Client: The target is a GFA family protein from Paracoccaceae: MTDTGCSGGCPCGGVAFEGALESTRVVACHCGQCRASSGHFWASAGLREVRISGETLRWHRSSPGHERGFCGHCGAFLFWRPVGAARVAVSAAAVTSGPALRLDRHIFTADKGAYYEITDPLPCFEGDDTAPGATPWYPAPSSA

The starting antibody Fv, numbered sequentially along each chain, is: VH: EVTLKESGPALVKPTQTLTLTCTFSGFSHSASRESFGWIRQPPGKALEWLANIAQYDYKSYNPSLKNRLTISKDTSKNQVVLTMTNMDPVDTATYYCARIHFHALDVWGQGTMVTVSS VL: DIQMTQSPSSLSASVGDRVTITCLASEDIKDILAWYQQKPGKAPKLLIYAVDRLQSGVPSRFSGSGSGTDYTLTISSLQPEDFATYYCQQHLRQLITFGGGTKVEIK

Structure prediction before any mutation:
Amino acid sequence: MTDTGCSGGCPCGGVAFEGALESTRVVACHCGQCRASSGHFWASAGLREVRISGETLRWHRSSPGHERGFCGHCGAFLFWRPVGAARVAVSAAAVTSGPALRLDRHIFTADKGAYYEITDPLPCFEGDDTAPGATPWYPAPSSA
Amino acid sequence: EVTLKESGPALVKPTQTLTLTCTFSGFSHSASRESFGWIRQPPGKALEWLANIAQYDYKSYNPSLKNRLTISKDTSKNQVVLTMTNMDPVDTATYYCARIHFHALDVWGQGTMVTVSS
Amino acid sequence: DIQMTQSPSSLSASVGDRVTITCLASEDIKDILAWYQQKPGKAPKLLIYAVDRLQSGVPSRFSGSGSGTDYTLTISSLQPEDFATYYCQQHLRQLITFGGGTKVEIK
């Protein structure tokens, strides 16, 4: 097992994945779609070199440019990615093997639900937060 | 290091219920998130899958045997238990437990031989 | 229920030979395919998962290929320690089926 290698899957075992973590630092997304899909902010980690396997995997186009992956048998919400990308954001809770994950920061806090408060001292960003040198999840506006 | 060890009776009489226990260790995270299976092999014959238990007790059974099998997991004792009812001499086999990872059985116990005879 | 037909059921080969073993599924198993090696009196050992991924510690002379219903295990240069029975395995719809096995013997 490599230092960045991780794996996991849905509770019923119908969907499995393995890949290379881009970072062990977990991002909590407070946007409305993440809250609606997961029932609260959605905590995720980026994977590269990902392989996803299982007949029960379903993809839902949640926006024109992005899709959400879930298990059609047990309902687990597992993945979010740009349409057709090899790279995915995976639910931190679905990772069962690999280096320890740690919540690092909150994004899209402008869309935070009114029913809770963020009480940890972690950095908060009203919108997206692409770390310096990291690959963005959203392409730059049309100037490219 | 992940290890698995099967235990149970070496001899069972026809019609009795077999109970096998798989004791596991070496996991760095909650055992409730580990998936396991039971497989048997009659002497000189091919491998036959019996049952799986996935995360949080999701279960699946070999359809030809499902009315005789029960699988459970006790994470407080680090055990997976298989119960098979109404044993018959044709059920004589070596019984293995194994860990499931990425749809494959990547760690196996050494197996335990169970003989069914009067 | 998905049937896995493995061929040949047995073969004899010399050290250094290229050996191929095939596994035919009764329906598309979506590349959910593993290969195991078992020596007499021992538990099976995972060789390959996800069709072509070598398990840690498995020699590079082992390789897997295939898609859909047809899958192959290849040993590029047979070694004395490779005499064993080999099994394929699928895991579609939460059910596991093994092939009937292929016994590899020294000529």

Consultant: Every structure and binding change here is a computed prediction, not a measurement.

Client: Does light-chain L92A, in CDR-L3, represent an improvement in binding?

Consultant: Yes, a predicted improvement. Leucine rests against target E55, while alanine hardly reaches it, and heavy-chain H101 loses its hydrogen bond to target S7. The contacts don't explain the gain, though a greasy side chain may be a poor neighbour for glutamate. This variant becomes the parent sequence, the basis for the next step.

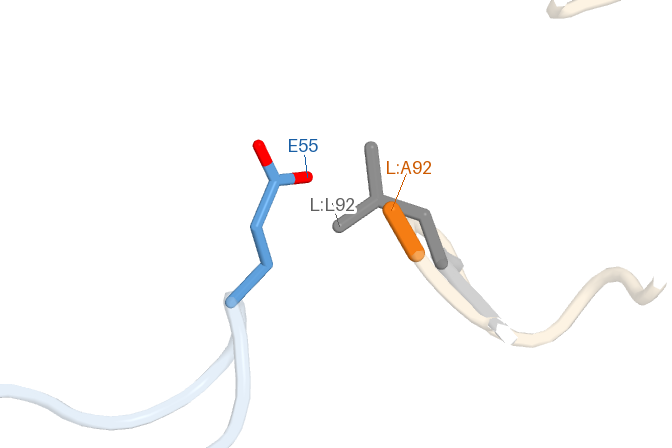
Light-chain L92A beside target E55, with the old side chain gray, the new one orange and the target blue. The close-ups each come from a single predicted structure, whose polar contacts are dashed; a bond that most other predictions lack is treated as absent in the text.

Client: Is the variant with light-chain A50V and R93T a stronger or weaker binder than the parent sequence?

Consultant: Neither; it is predicted to be about on par. In CDR-L2, valine keeps the backbone hydrogen bond to target R51 and adds packing against it. In CDR-L3, threonine gives up arginine's salt bridge to target E55. The effects may cancel, or both may be small. The parent sequence stays.

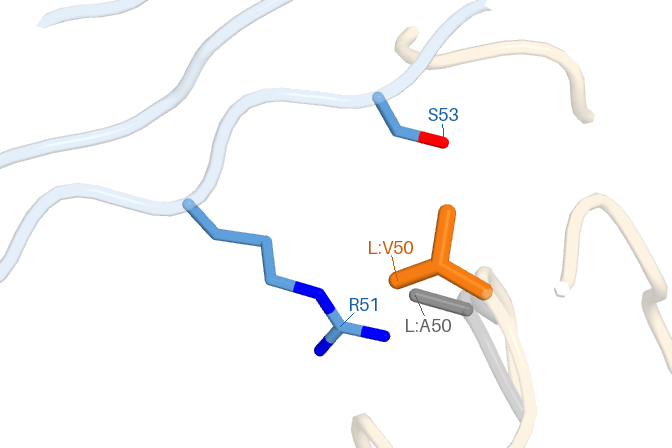
Light-chain A50V with target R51 and S53.

Client: Is heavy-chain Y58I predicted to be the better binder here?

Consultant: No, predicted worse. This CDR-H2 tyrosine lies across target loop residues P11, C12 and C74. Isoleucine misses C74, and nearby heavy-chain Y56 loses contact with P11. The long, flat ring seems to span a patch that a shorter, branched side chain cannot, so tyrosine stays.

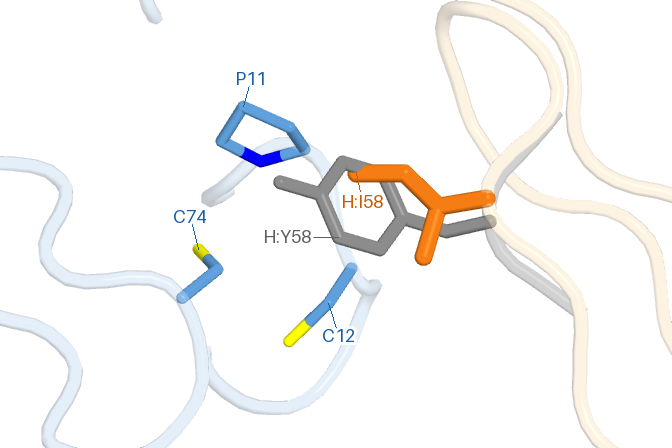
Heavy-chain Y58I with target P11, C12 and C74.

Client: Is light-chain R53K likely to make the binder stickier?

Consultant: No, predicted binding is unchanged. The CDR-L2 arginine forms a salt bridge with target E18 but sits near the like charge of target R51. Lysine does neither and simply packs against R51, so an attraction and a repulsion may disappear together. The substitution isn't kept.

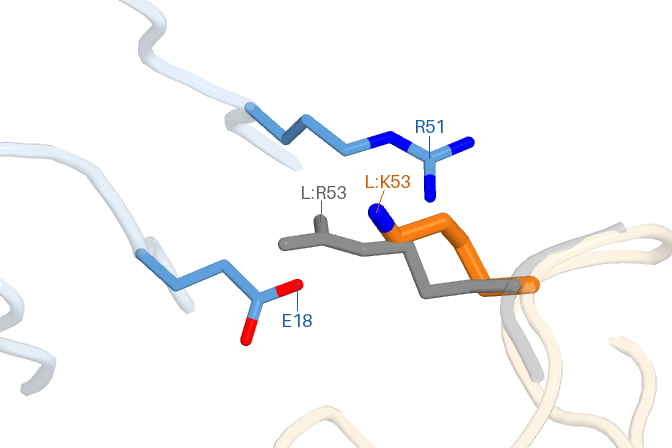
Light-chain R53K with target E18 and R51.

Client: Can you tell me whether heavy-chain H29Y with A54Y damages the interface?

Consultant: It doesn't; binding is expected to benefit. In CDR-H1, histidine only grazes target T96, whereas tyrosine lies along the loop from V95 to P99 and hydrogen-bonds to the P99 backbone. In CDR-H2, Y54 extends the contact with target C12 to G13. Heavy-chain S28 also gains a hydrogen bond to target S97, and heavy-chain H103 meets target V15. Broad rings plausibly suit these loops, where glycines leave the backbone accessible. Both substitutions enter the parent sequence.

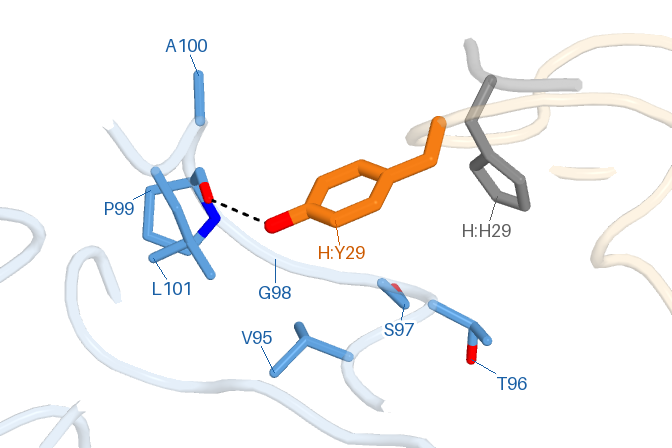
Heavy-chain H29Y with the target loop from V95 to L101.

Client: Do heavy-chain Y29I, Y54W and F102W together improve binding?

Consultant: No, they bring a large predicted regression. In the parent sequence, the tyrosines cover the loops just described, and F102 in CDR-H3 sits on target strand residues A16, F17, E18, R51 and S53. The variant cannot be placed reliably on the target, so its contacts are unknown and no single substitution takes the blame. None is kept.

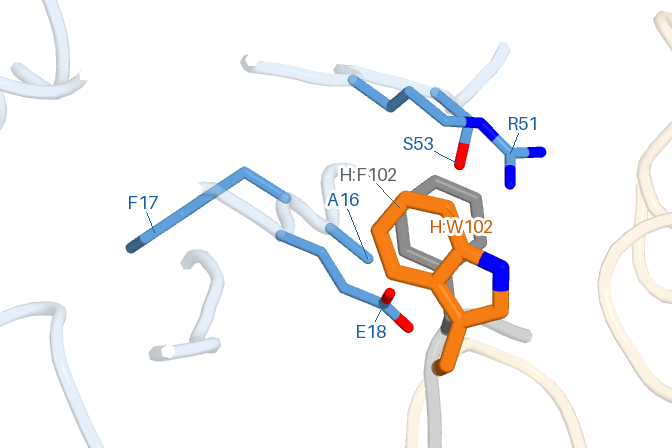
Heavy-chain F102W with target A16, F17, E18, R51 and S53.

Client: Does heavy-chain R33K with Y54A give a stronger or weaker binder?

Consultant: Weaker, by prediction. In CDR-H1, lysine keeps arginine's contacts with target T96 and the A93 backbone, and adds a hydrogen bond to the V95 backbone. Alanine, however, loses target G13, and packing elsewhere on target S97, V15 and E55 slips. Removing the ring is a plausible cause, though it isn't isolated. The parent sequence stands.

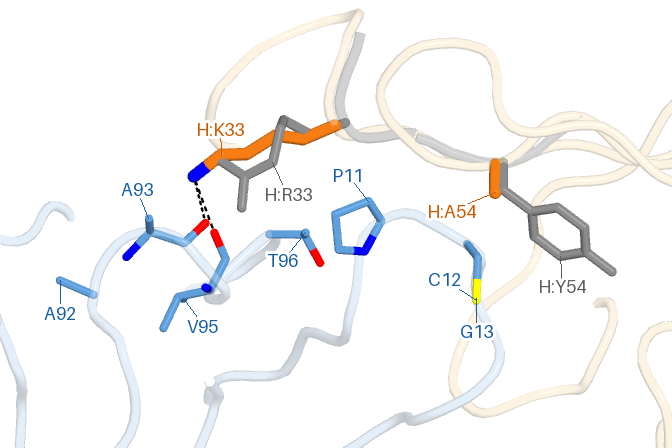
Heavy-chain R33K and Y54A with target C12, G13, A93, V95 and T96.

Client: Is the variant with heavy-chain Y56F and H101Y plus light-chain Q94Y predicted to be the better binder?

Consultant: Yes, predicted better. F56 in CDR-H2 rests on target P11 as tyrosine does, so that contact needs no hydroxyl. Y101 in CDR-H3 turns a faint touch into packing on target S7 and E18, with a hydrogen bond to E18. In CDR-L3, where glutamine only skims the surface, Y94 settles against target C12, G14, T56 and H73 and hydrogen-bonds to H73. The new tyrosines appear to fill loose spots, but the credit belongs to the set, and all three join the parent sequence.

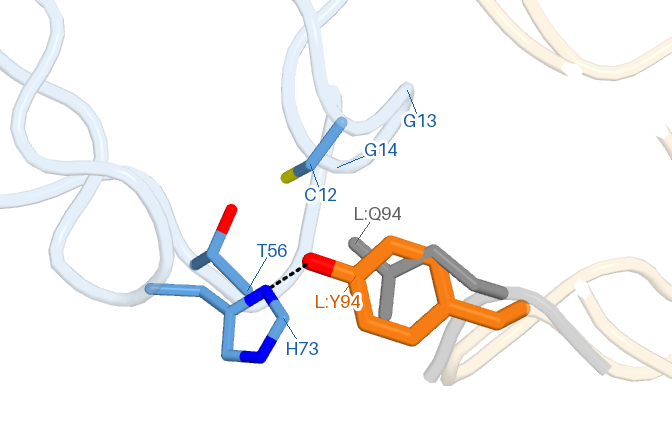
Light-chain Q94Y with target C12, G13, G14, T56 and H73.

Client: Is heavy-chain Q55L with light-chain K30R and Y94L likely to make the binder stickier?

Consultant: No, it is modelled as less sticky. In CDR-H2, L55 keeps its packing and backbone bond with target P11, but lacks glutamine's amide for bonding to the G9 and C10 backbone. L94 touches only target G13 and H73, without the hydrogen bond. In CDR-L1, R30 leans on target E55 as lysine does. Lost polar contacts probably matter, and none of this is carried forward.

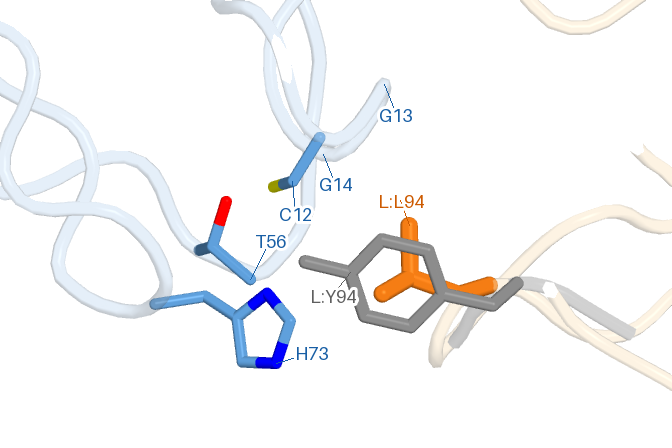
Light-chain Y94L with target C12, G13, G14, T56 and H73.

Client: Would heavy-chain Y29Q with Q55I damage the interface?

Consultant: Yes, predicted binding suffers badly. Q29 finds no lasting contact where tyrosine covers the target loop around P99. I55, like leucine, holds target P11 but drops the bonds to G9 and C10. Heavy-chain S28 and R33 also lose their hydrogen bonds to target S97 and A93, suggesting that CDR-H1 loosens more widely. Both substitutions are dropped.

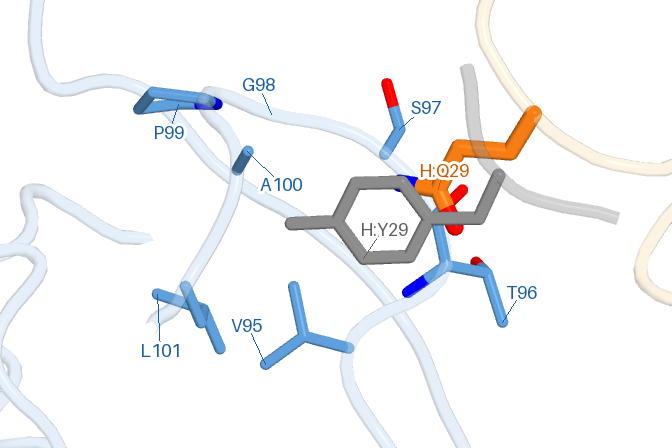
Heavy-chain Y29Q with target residues V95 to L101.

Client: Does heavy-chain Y58M with light-chain Y94L represent an improvement?

Consultant: No, a predicted regression. Methionine retains target C12 but loses P11 and C74. Leucine exchanges tyrosine's broad packing and its bond to target H73 for contact with G13 alone. Hydrophobic character by itself seems an inadequate replacement for this pair of rings, and the parent sequence keeps both.

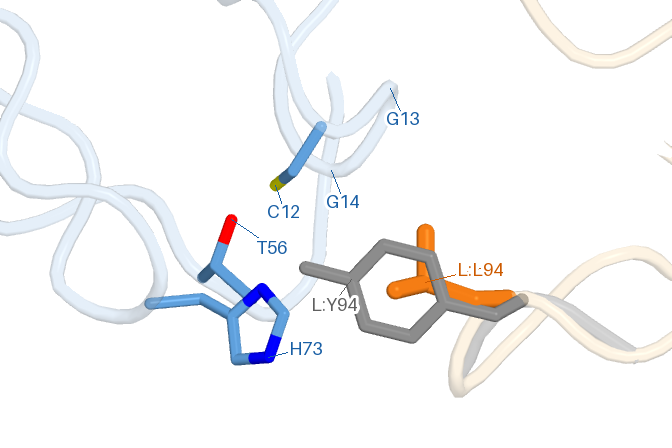
Light-chain Y94L with target C12 to G14, T56 and H73.

Client: Is heavy-chain Y54W with light-chain K30R and Y94D stronger or weaker than the parent sequence?

Consultant: Weaker, as computed. Tryptophan preserves the packing on target C12 and G13 and adds a hydrogen bond to the C12 backbone, while R30 still meets target E55. Aspartate, though, holds nothing steadily in the patch that Y94 fills. That short, charged side chain is the likeliest culprit, although the others aren't cleared. The parent sequence is unchanged.

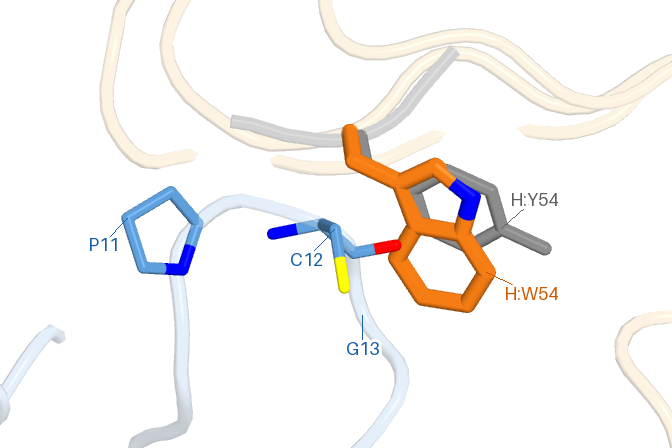
Heavy-chain Y54W with target P11, C12 and G13.

Client: Are heavy-chain Y58I and H103Q with light-chain R93N predicted to give the better binder?

Consultant: No, predicted far worse. In the parent sequence, H103 in CDR-H3 lies against target A16 and S53 and bonds to the S53 backbone. Y58 covers target P11, C12 and C74, and R93 pairs with target E55. The variant has no trustworthy bound arrangement to compare. Y58I is already unfavorable alone, but the others' share is unknown. All are set aside.

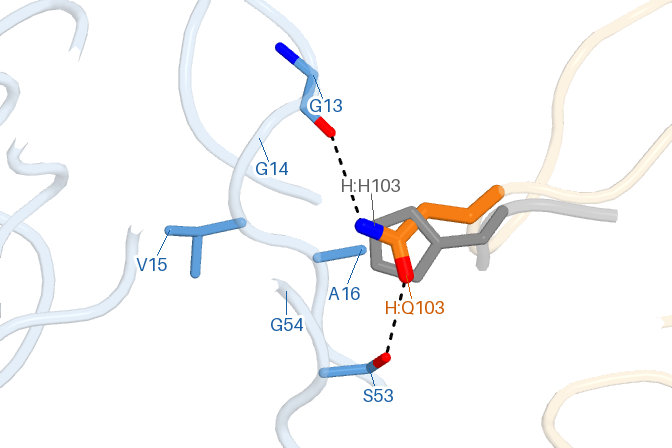
Heavy-chain H103Q with target G13 to A16, S53 and G54.

Client: Are heavy-chain Y54V and H103I with light-chain I32D likely to make it stickier?

Consultant: No, it is expected to be far less sticky. Valine only brushes target P11 to G13, and isoleucine loses histidine's packing and its bond to the target S53 backbone. D32 in CDR-L1 turns a glancing contact with S53 into a hydrogen bond, apparently too little compensation. Heavy-chain Q55 and Y101 also lose hydrogen bonds to target P11 and E18, which suggests a broader shift in fit. Nothing is kept.

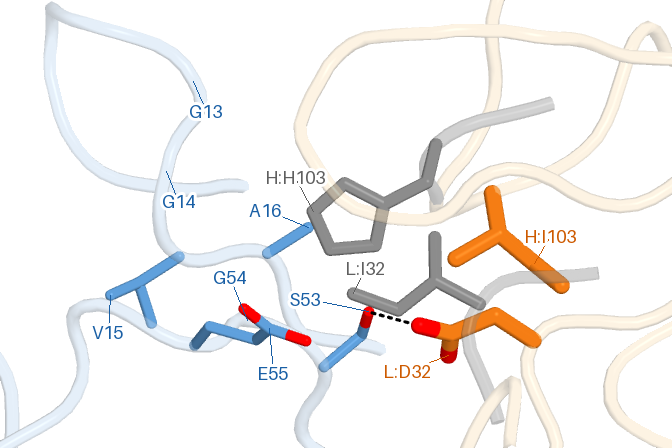
Heavy-chain H103I and light-chain I32D with target G13 to A16 and S53 to E55.

Client: Can you tell me whether light-chain A50E damages the interface?

Consultant: It doesn't; predicted binding holds. Alanine scarcely reaches target R51, while glutamate hydrogen-bonds to target S53. The new bond may only repay the cost of drawing a charged group out of water. With no gain, alanine stays.

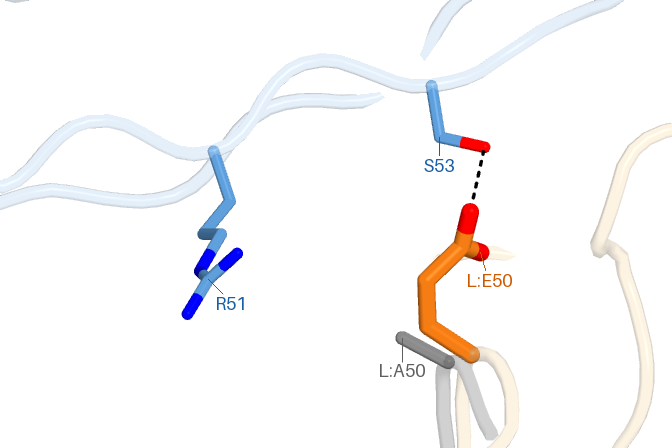
Light-chain A50E with target R51 and S53.

Client: Does heavy-chain Q55I with F102R improve binding?

Consultant: No, the prediction is a severe regression. It removes the amide that bonds to target G9 and C10, along with the ring seated on the target's strands. Arginine might also be repelled by target R51, but no dependable complex emerges, so that is conjecture. The parent sequence stays.

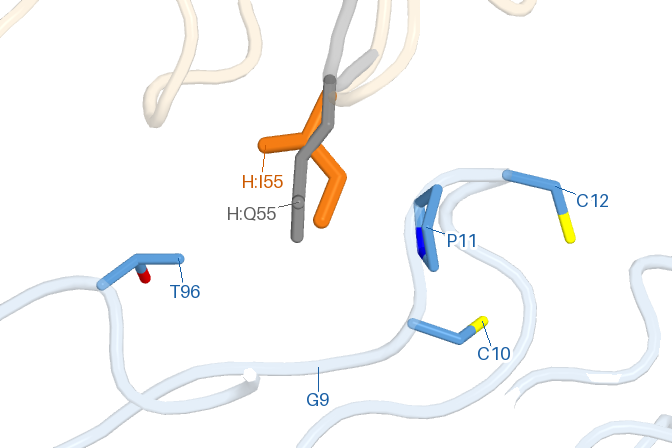
Heavy-chain Q55I, laid onto the parent sequence's pose, with target G9 to C12 and T96.

Client: Is light-chain K30D a stronger or weaker binder?

Consultant: Much weaker, by prediction. Both side chains lie against target E55, but aspartate puts a negative charge beside that glutamate where lysine offers a positive one. As this is the only substitution, repulsion is a reasonable inference. Lysine stays.

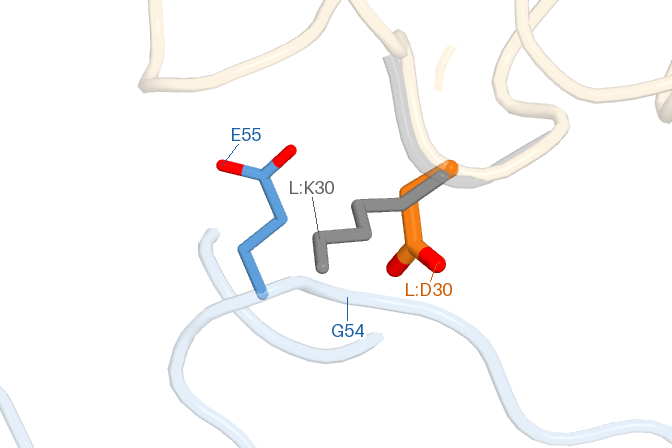
Light-chain K30D with target G54 and E55.

Client: Which design comes out best overall?

Consultant: The one with heavy-chain H29Y, A54Y, Y56F and H101Y and light-chain L92A and Q94Y. It is predicted to bind far better than the starting design, with a confidently modelled interface: VH: EVTLKESGPALVKPTQTLTLTCTFSGFSYSASRESFGWIRQPPGKALEWLANIYQFDYKSYNPSLKNRLTISKDTSKNQVVLTMTNMDPVDTATYYCARIYFHALDVWGQGTMVTVSS VL: DIQMTQSPSSLSASVGDRVTITCLASEDIKDILAWYQQKPGKAPKLLIYAVDRLQSGVPSRFSGSGSGTDYTLTISSLQPEDFATYYCQQHARYLITFGGGTKVEIK

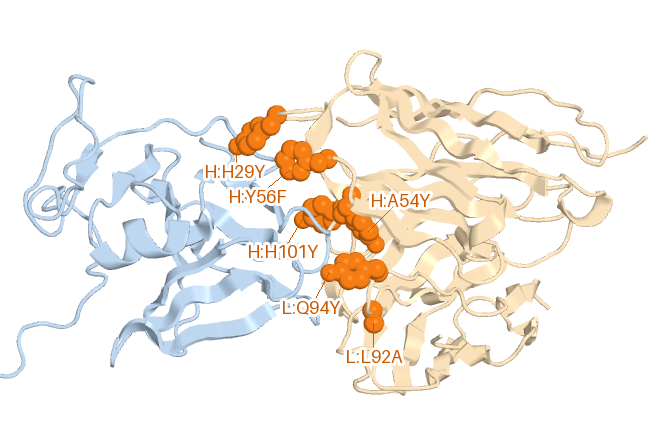
The whole final complex, with the target pale blue, the binder pale orange and the side chains that differ from the start as orange spheres.

Client: So what does this target want from a binder?

Consultant: The predictions favor aromatic rings spread over its loops and strands. On the heavy chain, that means Y29 along target V95 to P99, Y54, F56 and Y58 around target P11 to G13, and Y101 and F102 on the strands near target E18. Light-chain Y94 supplies both a ring and a hydrogen bond at target H73. Of these, only Y58 is tested alone; the rest draw support from combined substitutions.

They also favor side chains that hydrogen-bond to the target's backbone: heavy-chain Q55 to target G9 and C10, heavy-chain R33 to target A93, and heavy-chain H103 to target S53. Near target E55, the light chain does best with a small residue at 92 and lysine at 30, while its positions 50 and 53 tolerate the substitutions tried without gaining from them.

The predictions argue against a negative charge at light-chain 30, against trading the interface rings for aliphatic or smaller polar side chains, and against hydrophobic replacements for heavy-chain Q55. Extra bulk is no guarantee either, since both variants that introduce tryptophan fare worse, albeit alongside other substitutions.